The binder, an antibody Fv, covered a surface of a LysM domain-containing protein made up of short strands and the helices and loops beside them.

Target sequence: MAKYSNTSPYFNTSENNISLDFLVPRTITAEPDDVTYTITRTYAYRPDLLAFDLYGTPRLWWVFAQRNPDVIEDPIYDFAPGRTIQLPKLSNLKNDLGI

Starting design: VH: QVQLVQSGAEVKKPGASVKVSCKGSGYTFTKYNMHWVRQAPGQRLEWIGEIIPNFGFAKYNQKFKGRVTLTVDISASTAYMELSSLRSEDTAVYYCARVLDEYISLIWGQGTLVTVSS VL: DVVMTQSPLSLPVTPGEPASISCRSSQSLLAKDGKNFLNWYLQKPGQSPQLLIYGASNRASGVPDRFSGSGSGTDFTLKISRVEAEDVGVYYCMQGWDDPLTFGQGTKVEIK

A model of the two together, with the target as the first chain:
Amino acid sequence: MAKYSNTSPYFNTSENNISLDFLVPRTITAEPDDVTYTITRTYAYRPDLLAFDLYGTPRLWWVFAQRNPDVIEDPIYDFAPGRTIQLPKLSNLKNDLGI
Amino acid sequence: QVQLVQSGAEVKKPGASVKVSCKGSGYTFTKYNMHWVRQAPGQRLEWIGEIIPNFGFAKYNQKFKGRVTLTVDISASTAYMELSSLRSEDTAVYYCARVLDEYISLIWGQGTLVTVSS
Amino acid sequence: DVVMTQSPLSLPVTPGEPASISCRSSQSLLAKDGKNFLNWYLQKPGQSPQLLIYGASNRASGVPDRFSGSGSGTDFTLKISRVEAEDVGVYYCMQGWDDPLTFGQGTKVEIK
């Protein structure tokens, strides 16, 4: 039976031998050391590229939408030039994600 | 009140390096990106690069590829720009600048004159 | 790179008269949410640049209302309705849209 990766937004979803009960999106806590960043054309529609540059892995692409739900509803189409978001620090992400 | 205070003027010979400092005050230093821009006589303002202090991640204008390094000392609330292999055309006023808003408008330090002459 | 082109490059003015500076970008600076990534600075003699206008049309804090910005996309204008002696210096437009950040050539405003 396949399980979600510990870097997946659905890692906290409960599992059983038959089916998943309910998909549970992970929460990314706002922190005082989050960085205010305006998305430029370089990272337009590419949260995977920004995740790679900031965290060393593209697999954390989803954290920007979860940290910034009022700005980023669609993780890709709302990752647009001119959007100002809070960037979570990797150490805080590790705490939130248990990694 | 946001203030950016830079180190003093420098005179260097070709081939040397220079390291300009920029101390930020009046805001949470790790919260905002720091940019570096220079102004050579008779030339346009040129963007050198930016650094995100909390991540230590820097991006550079390709023009300066391999010659510039941006760093920060978080405990001192200070950003640094080091430019190596100096040439006479590197003579300029070097500015640090902090992003103010979502339009990427900038507030500037007082500038540091770097003169490269033999 | 986004090329920013200012005109005129030199603008002698008589005090009390209007002035107008054009800035054209090689790419649209208009985001899909309607924001324009065009900012104007004044560099007075011996000083660092100071923000005048952000987002094409918004005056920065403390900037007199004789300064106004307009335009969208690729064509932008800074107007000074009535030039005063303290307005002398070099005016720059800057785009914040794409890396590298780029500036116009500058427009030197001086009293004739």

Binder residues carry the prefix H: (heavy chain) or L: (light chain), target residues carry none, and numbering is sequential along each chain. Initially, the heavy chain lay along strand V35–T38 and reached helix D53–Y55, while the light chain met R41, T42, P81 and G82. All structures and changes in binding were computed, not measured. Each step modified the best design so far, called the template.

## Step 1: H:I104→N

With H:I104→N in CDR-H3, the binder's affinity was predicted to rise. Isoleucine had packed against T38, whereas asparagine only grazed T38 and T40. However, H:E102 gained a backbone hydrogen bond to T38, L:F37 settled against T38, and H:F55 reached P88. A polar side chain may have let neighbouring residues approach this threonine-rich patch. The variant became the template.

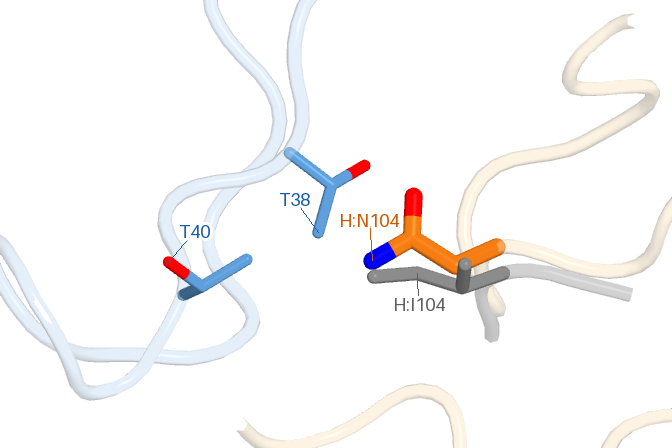
H:I104→N near T38 and T40, with the old side chain gray, the new one orange and target residues blue. Throughout, dashed lines are the polar contacts of just the one model drawn; the description keeps to bonds found in a majority of the models.

## Step 2: H:N54→A

Incorporating H:N54→A in CDR-H2 boosted predicted affinity. Asparagine had hydrogen-bonded to the D33 backbone and touched V35; alanine rested against K89 instead. Contacts of H:I52 with V35 and H:F55 with P88 also disappeared. These losses did not explain the gain, though the hydrogen bond may not have repaid the cost of desolvating an amide. The substitution was kept.

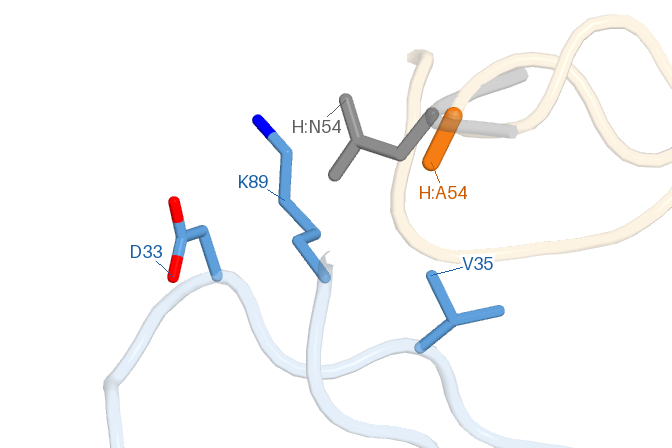
H:N54→A beside target residues D33, V35 and K89.

## Step 3: L:L101→Y

For the L:L101→Y variant, predicted affinity rose relative to the template. This CDR-L3 leucine had made no stable contact, and the longer tyrosine just reached T40. Elsewhere, L:K35 gained a hydrogen bond to the G82 backbone, so the benefit may have been partly indirect. Tyrosine was carried forward.

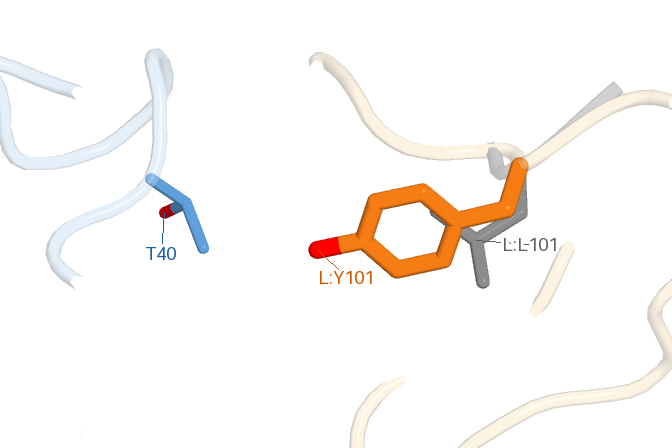
L:L101→Y beside target residue T40.

## Step 4: H:K31→N

For the H:K31→N variant, the modelled interface bound far worse. The CDR-H1 lysine had hydrogen-bonded to Q86 and the D34 backbone. Asparagine kept the main-chain bond with T36 but exchanged the others for one to the P32 backbone, suggesting that lysine's reach or charge mattered. H:Y32 also left T36 and L:K35 left G82, while new hydrogen bonds to T38 and Y45 evidently did not compensate. Lysine was retained.

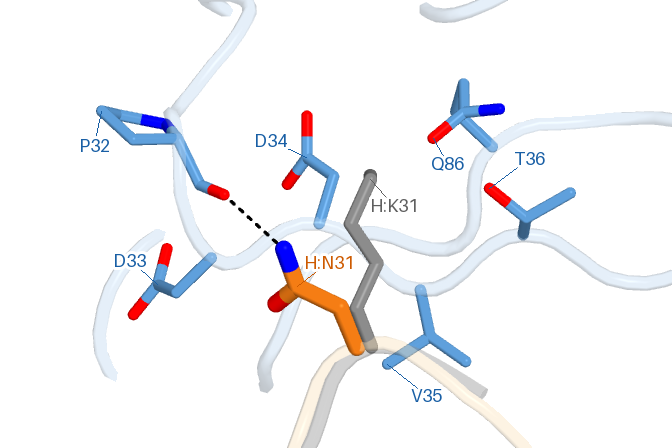
H:K31→N with target residues P32–T36 and Q86.

## Step 5: H:Y32→L/H:E102→D

Against the target, the H:Y32→L/H:E102→D form was predicted to perform on a par with the template. The CDR-H1 leucine still lay against T36, and the CDR-H3 aspartate against T84. H:K31 traded its bond to Q86 for one to the P32 backbone, suggesting that losing Q86 was not the whole explanation for step 4. Neither substitution was kept.

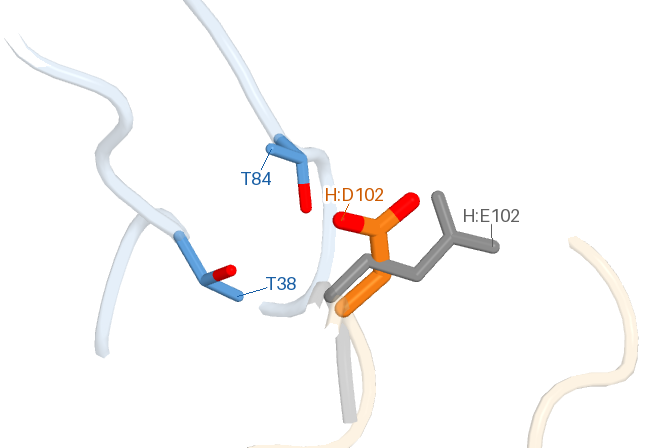
H:E102→D beside target residues T38 and T84.

## Step 6: H:F55→I

When the binder carried H:F55→I, its predicted affinity fell sharply. The CDR-H2 phenylalanine had nestled among V35, L54, Y55, L87 and K89. The variant could not be placed reliably, so its contacts were unknown, but a smaller, branched side chain plausibly failed to fill this largely hydrophobic patch. Phenylalanine stayed.

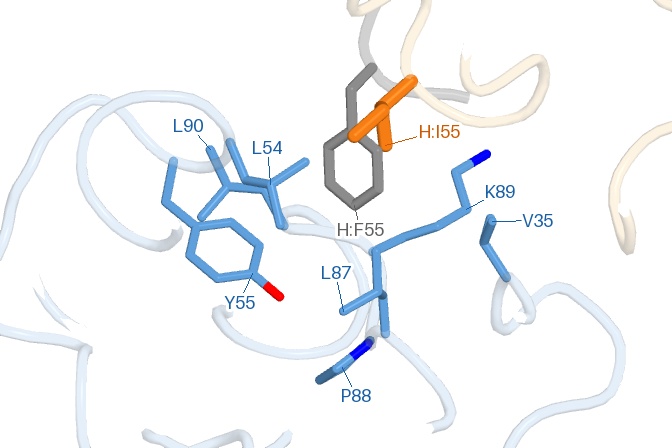
H:F55→I among target residues including V35, L54, Y55, L87 and K89.

## Step 7: H:A54→L/L:A31→Y/L:K35→S

Incorporating H:A54→L/L:A31→Y/L:K35→S greatly reduced predicted affinity. In the template, H:A54 touched K89, while in CDR-L1, L:A31 brushed P81 and L:K35 bonded to the G82 backbone. No dependable binding geometry emerged for the variant. Crowding by the larger side chains or loss of the lysine could have been responsible, but the effects were not separable. All three were discarded.

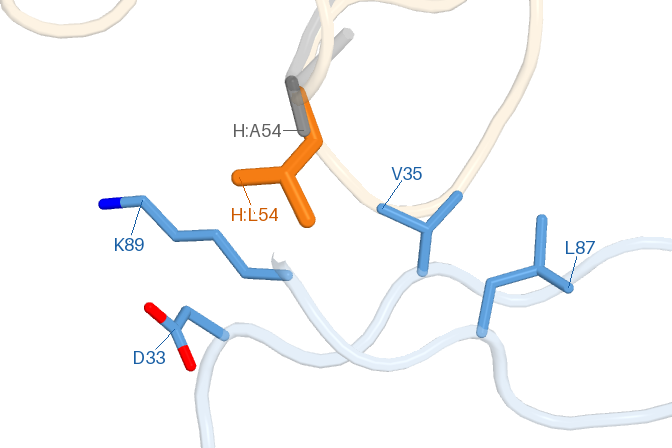
H:A54→L with target residues D33, V35, L87 and K89.

## Step 8: H:K31→D/L:K35→Y

For the H:K31→D/L:K35→Y variant, computed affinity fell far below the template's. The lysines had supplied hydrogen bonds to D34, Q86 and G82, and the variant's position on the target was uncertain. Aspartate near D33 and D34 may have been repelled, consistent with the preference for lysine in step 4, although the tyrosine could also have contributed. The template was unchanged.

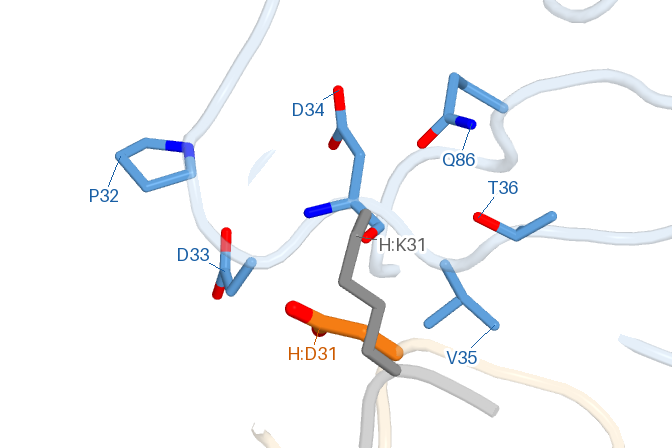
H:K31→D with target residues P32–T36 and Q86.

## Step 9: L:D98→E

For the L:D98→E variant, the interface was predicted to bind worse. Both acids at this CDR-L3 position lay against R41 and formed a salt bridge with it, so the contacts did not account for the decline. Glutamate's extra flexibility may have made the same pairing more costly. Aspartate was retained.

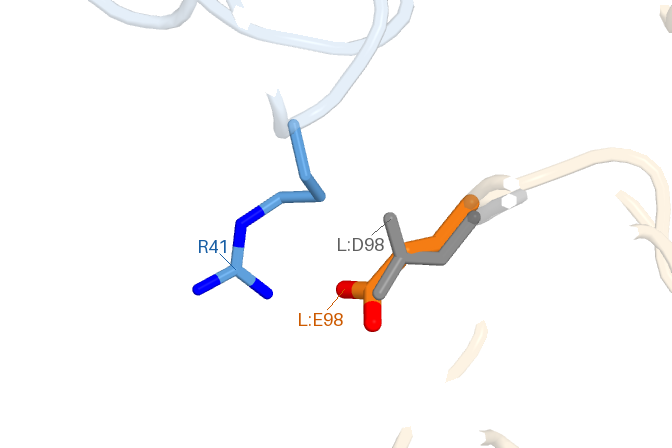
L:D98→E beside target residue R41.

## Step 10: L:L30→V/L:D99→E

Against the target, the L:L30→V/L:D99→E form performed better than the template in the predictions. Neither residue at L:30, in CDR-L1, made a lasting contact. In CDR-L3, aspartate had skimmed T42, and the longer glutamate skimmed T40 as well. This small difference did not establish which substitution helped. Both entered the template.

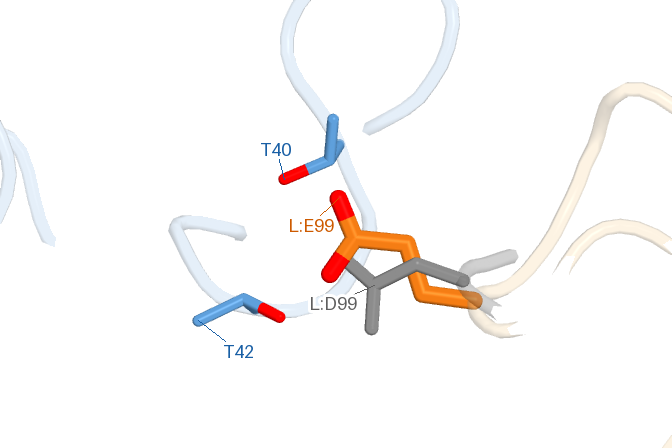
L:D99→E beside target residues T40 and T42.

## Step 11: H:D101→N

With H:D101→N, the binder's affinity was predicted to hold about steady. Neither side chain at this CDR-H3 position engaged the target consistently, and a hydrogen bond from L:Q27 to R41 was lost without evident cost. The template stayed as it was.

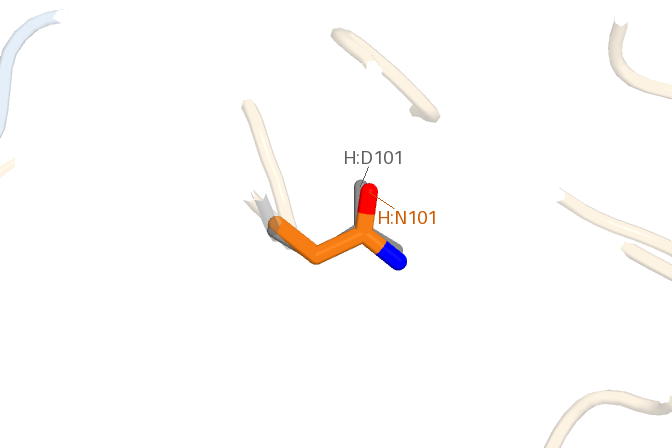
H:D101→N, with no target residue close enough to be drawn.

## Step 12: L:F37→T

Incorporating L:F37→T in CDR-L1 reduced predicted affinity severely. The phenylalanine ring had lain across T38 and G82, whereas threonine made no persistent contact. Glycine leaves its backbone exposed to a flat ring, and threonine was probably too short to cover that surface. The substitution was dropped.

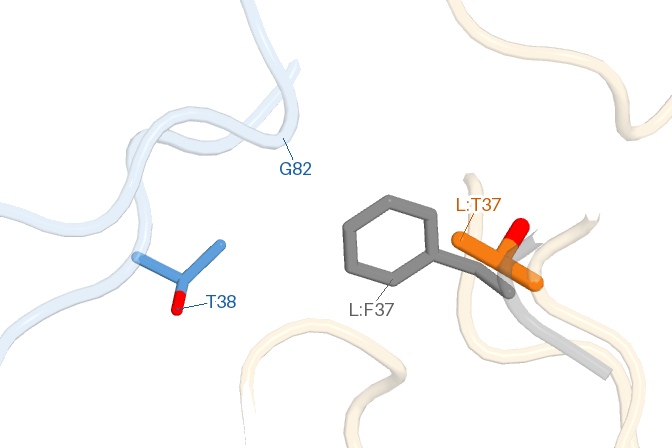
L:F37→T beside target residues T38 and G82.

## Step 13: H:G56→D

For the H:G56→D variant, predicted affinity stayed roughly level with the template's. Although next to H:F55 in CDR-H2, this position had no regular contact before or after, which may explain why it tolerated a charge. Glycine was retained.

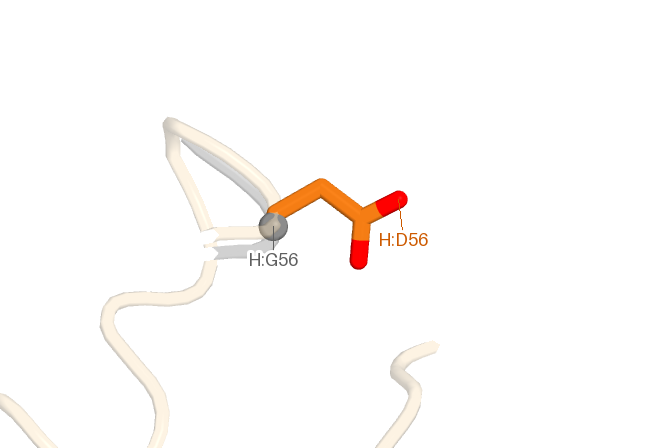
H:G56→D, with no target residue near enough to appear.

## Step 14: H:L100→D

For the H:L100→D variant, the modelled interface bound about as well as before. Neither leucine nor aspartate at this CDR-H3 position held a contact with the target, consistent with the indifference to such different chemistry. The template was unchanged.

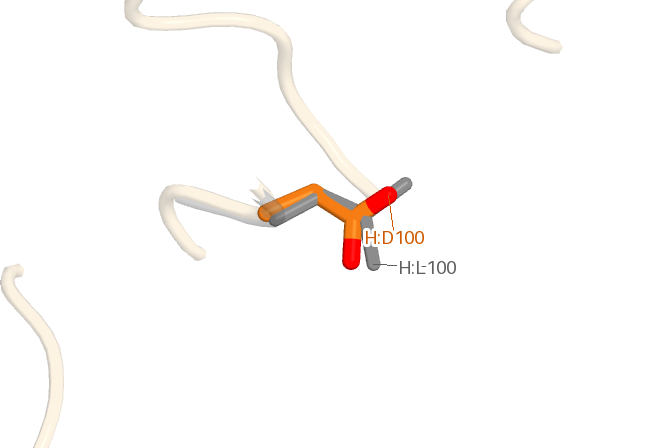
H:L100→D, with no target residue within drawing range.

## Step 15: H:L100→D/H:D101→N/L:K35→R

Against the target, the H:L100→D/H:D101→N/L:K35→R form was predicted to outperform the template. H:D100 remained unengaged, but H:N101 now packed against T36 and T84 and hydrogen-bonded to T38. L:R35 preserved the bond to the G82 backbone and added packing there. L:F37 shifted from T38 to P81, L:Q27 lost its bond to R41, and L:K32 no longer sat near the like-charged R83.

Each heavy-chain substitution had been neutral alone, and arginine was never tested alone, so the gain could have come from arginine or from the combination. All three were kept.

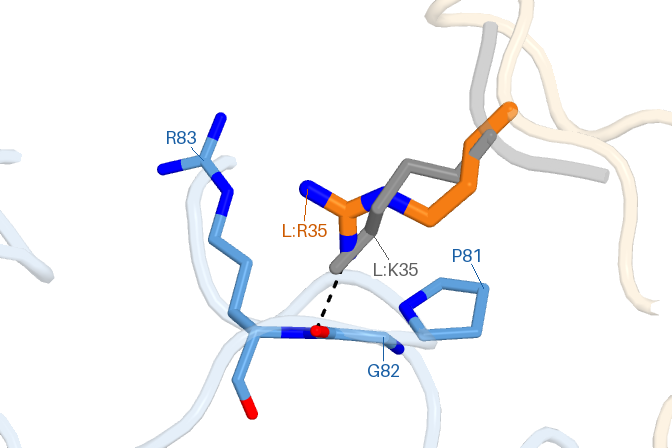
L:K35→R near target residues P81, G82 and R83, with the old binder laid onto the new pose.

## The final design and the target's preferences

Step 15 gave the best design, with a confidently modelled interface and far better predicted binding than the start. It carried H:N54→A/H:L100→D/H:D101→N/H:I104→N and L:L30→V/L:K35→R/L:D99→E/L:L101→Y.

Final design: VH: QVQLVQSGAEVKKPGASVKVSCKGSGYTFTKYNMHWVRQAPGQRLEWIGEIIPAFGFAKYNQKFKGRVTLTVDISASTAYMELSSLRSEDTAVYYCARVDNEYNSLIWGQGTLVTVSS VL: DVVMTQSPLSLPVTPGEPASISCRSSQSLVAKDGRNFLNWYLQKPGQSPQLLIYGASNRASGVPDRFSGSGSGTDFTLKISRVEAEDVGVYYCMQGWDEPYTFGQGTKVEIK

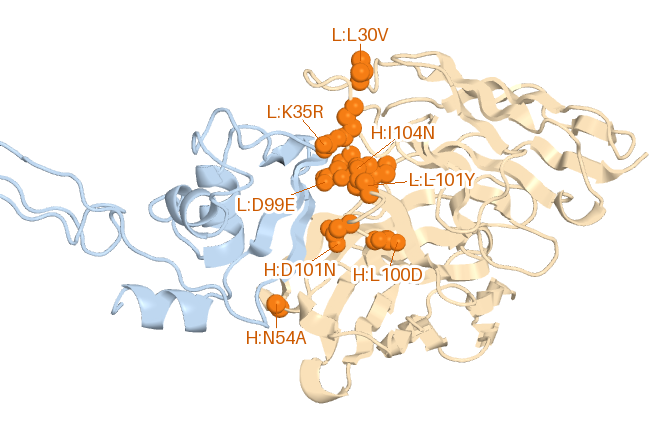
The final complex, with the target pale blue, the binder pale orange and side chains that differ from the start as orange spheres.

The predictions favored phenylalanine at H:55 against the hydrophobic patch around V35, L54 and L87, and at L:37 over G82. They also favored lysine at H:31, bonding to the D34 backbone and Q86, and aspartate at L:98, paired with R41. H:I52, H:F57 and L:W97 supplied further packing but were never varied.

Around these anchors, the predictions preferred a small alanine at H:54, a polar asparagine at H:104 and tyrosine at L:101. Arginine at L:35, an amide at H:101 facing the strand threonines, and the L:V30/L:E99 pair were supported only in combinations. The changes to avoid were replacing either anchoring ring with a smaller branched residue, shortening H:K31 to a neutral or acidic side chain, and lengthening L:D98.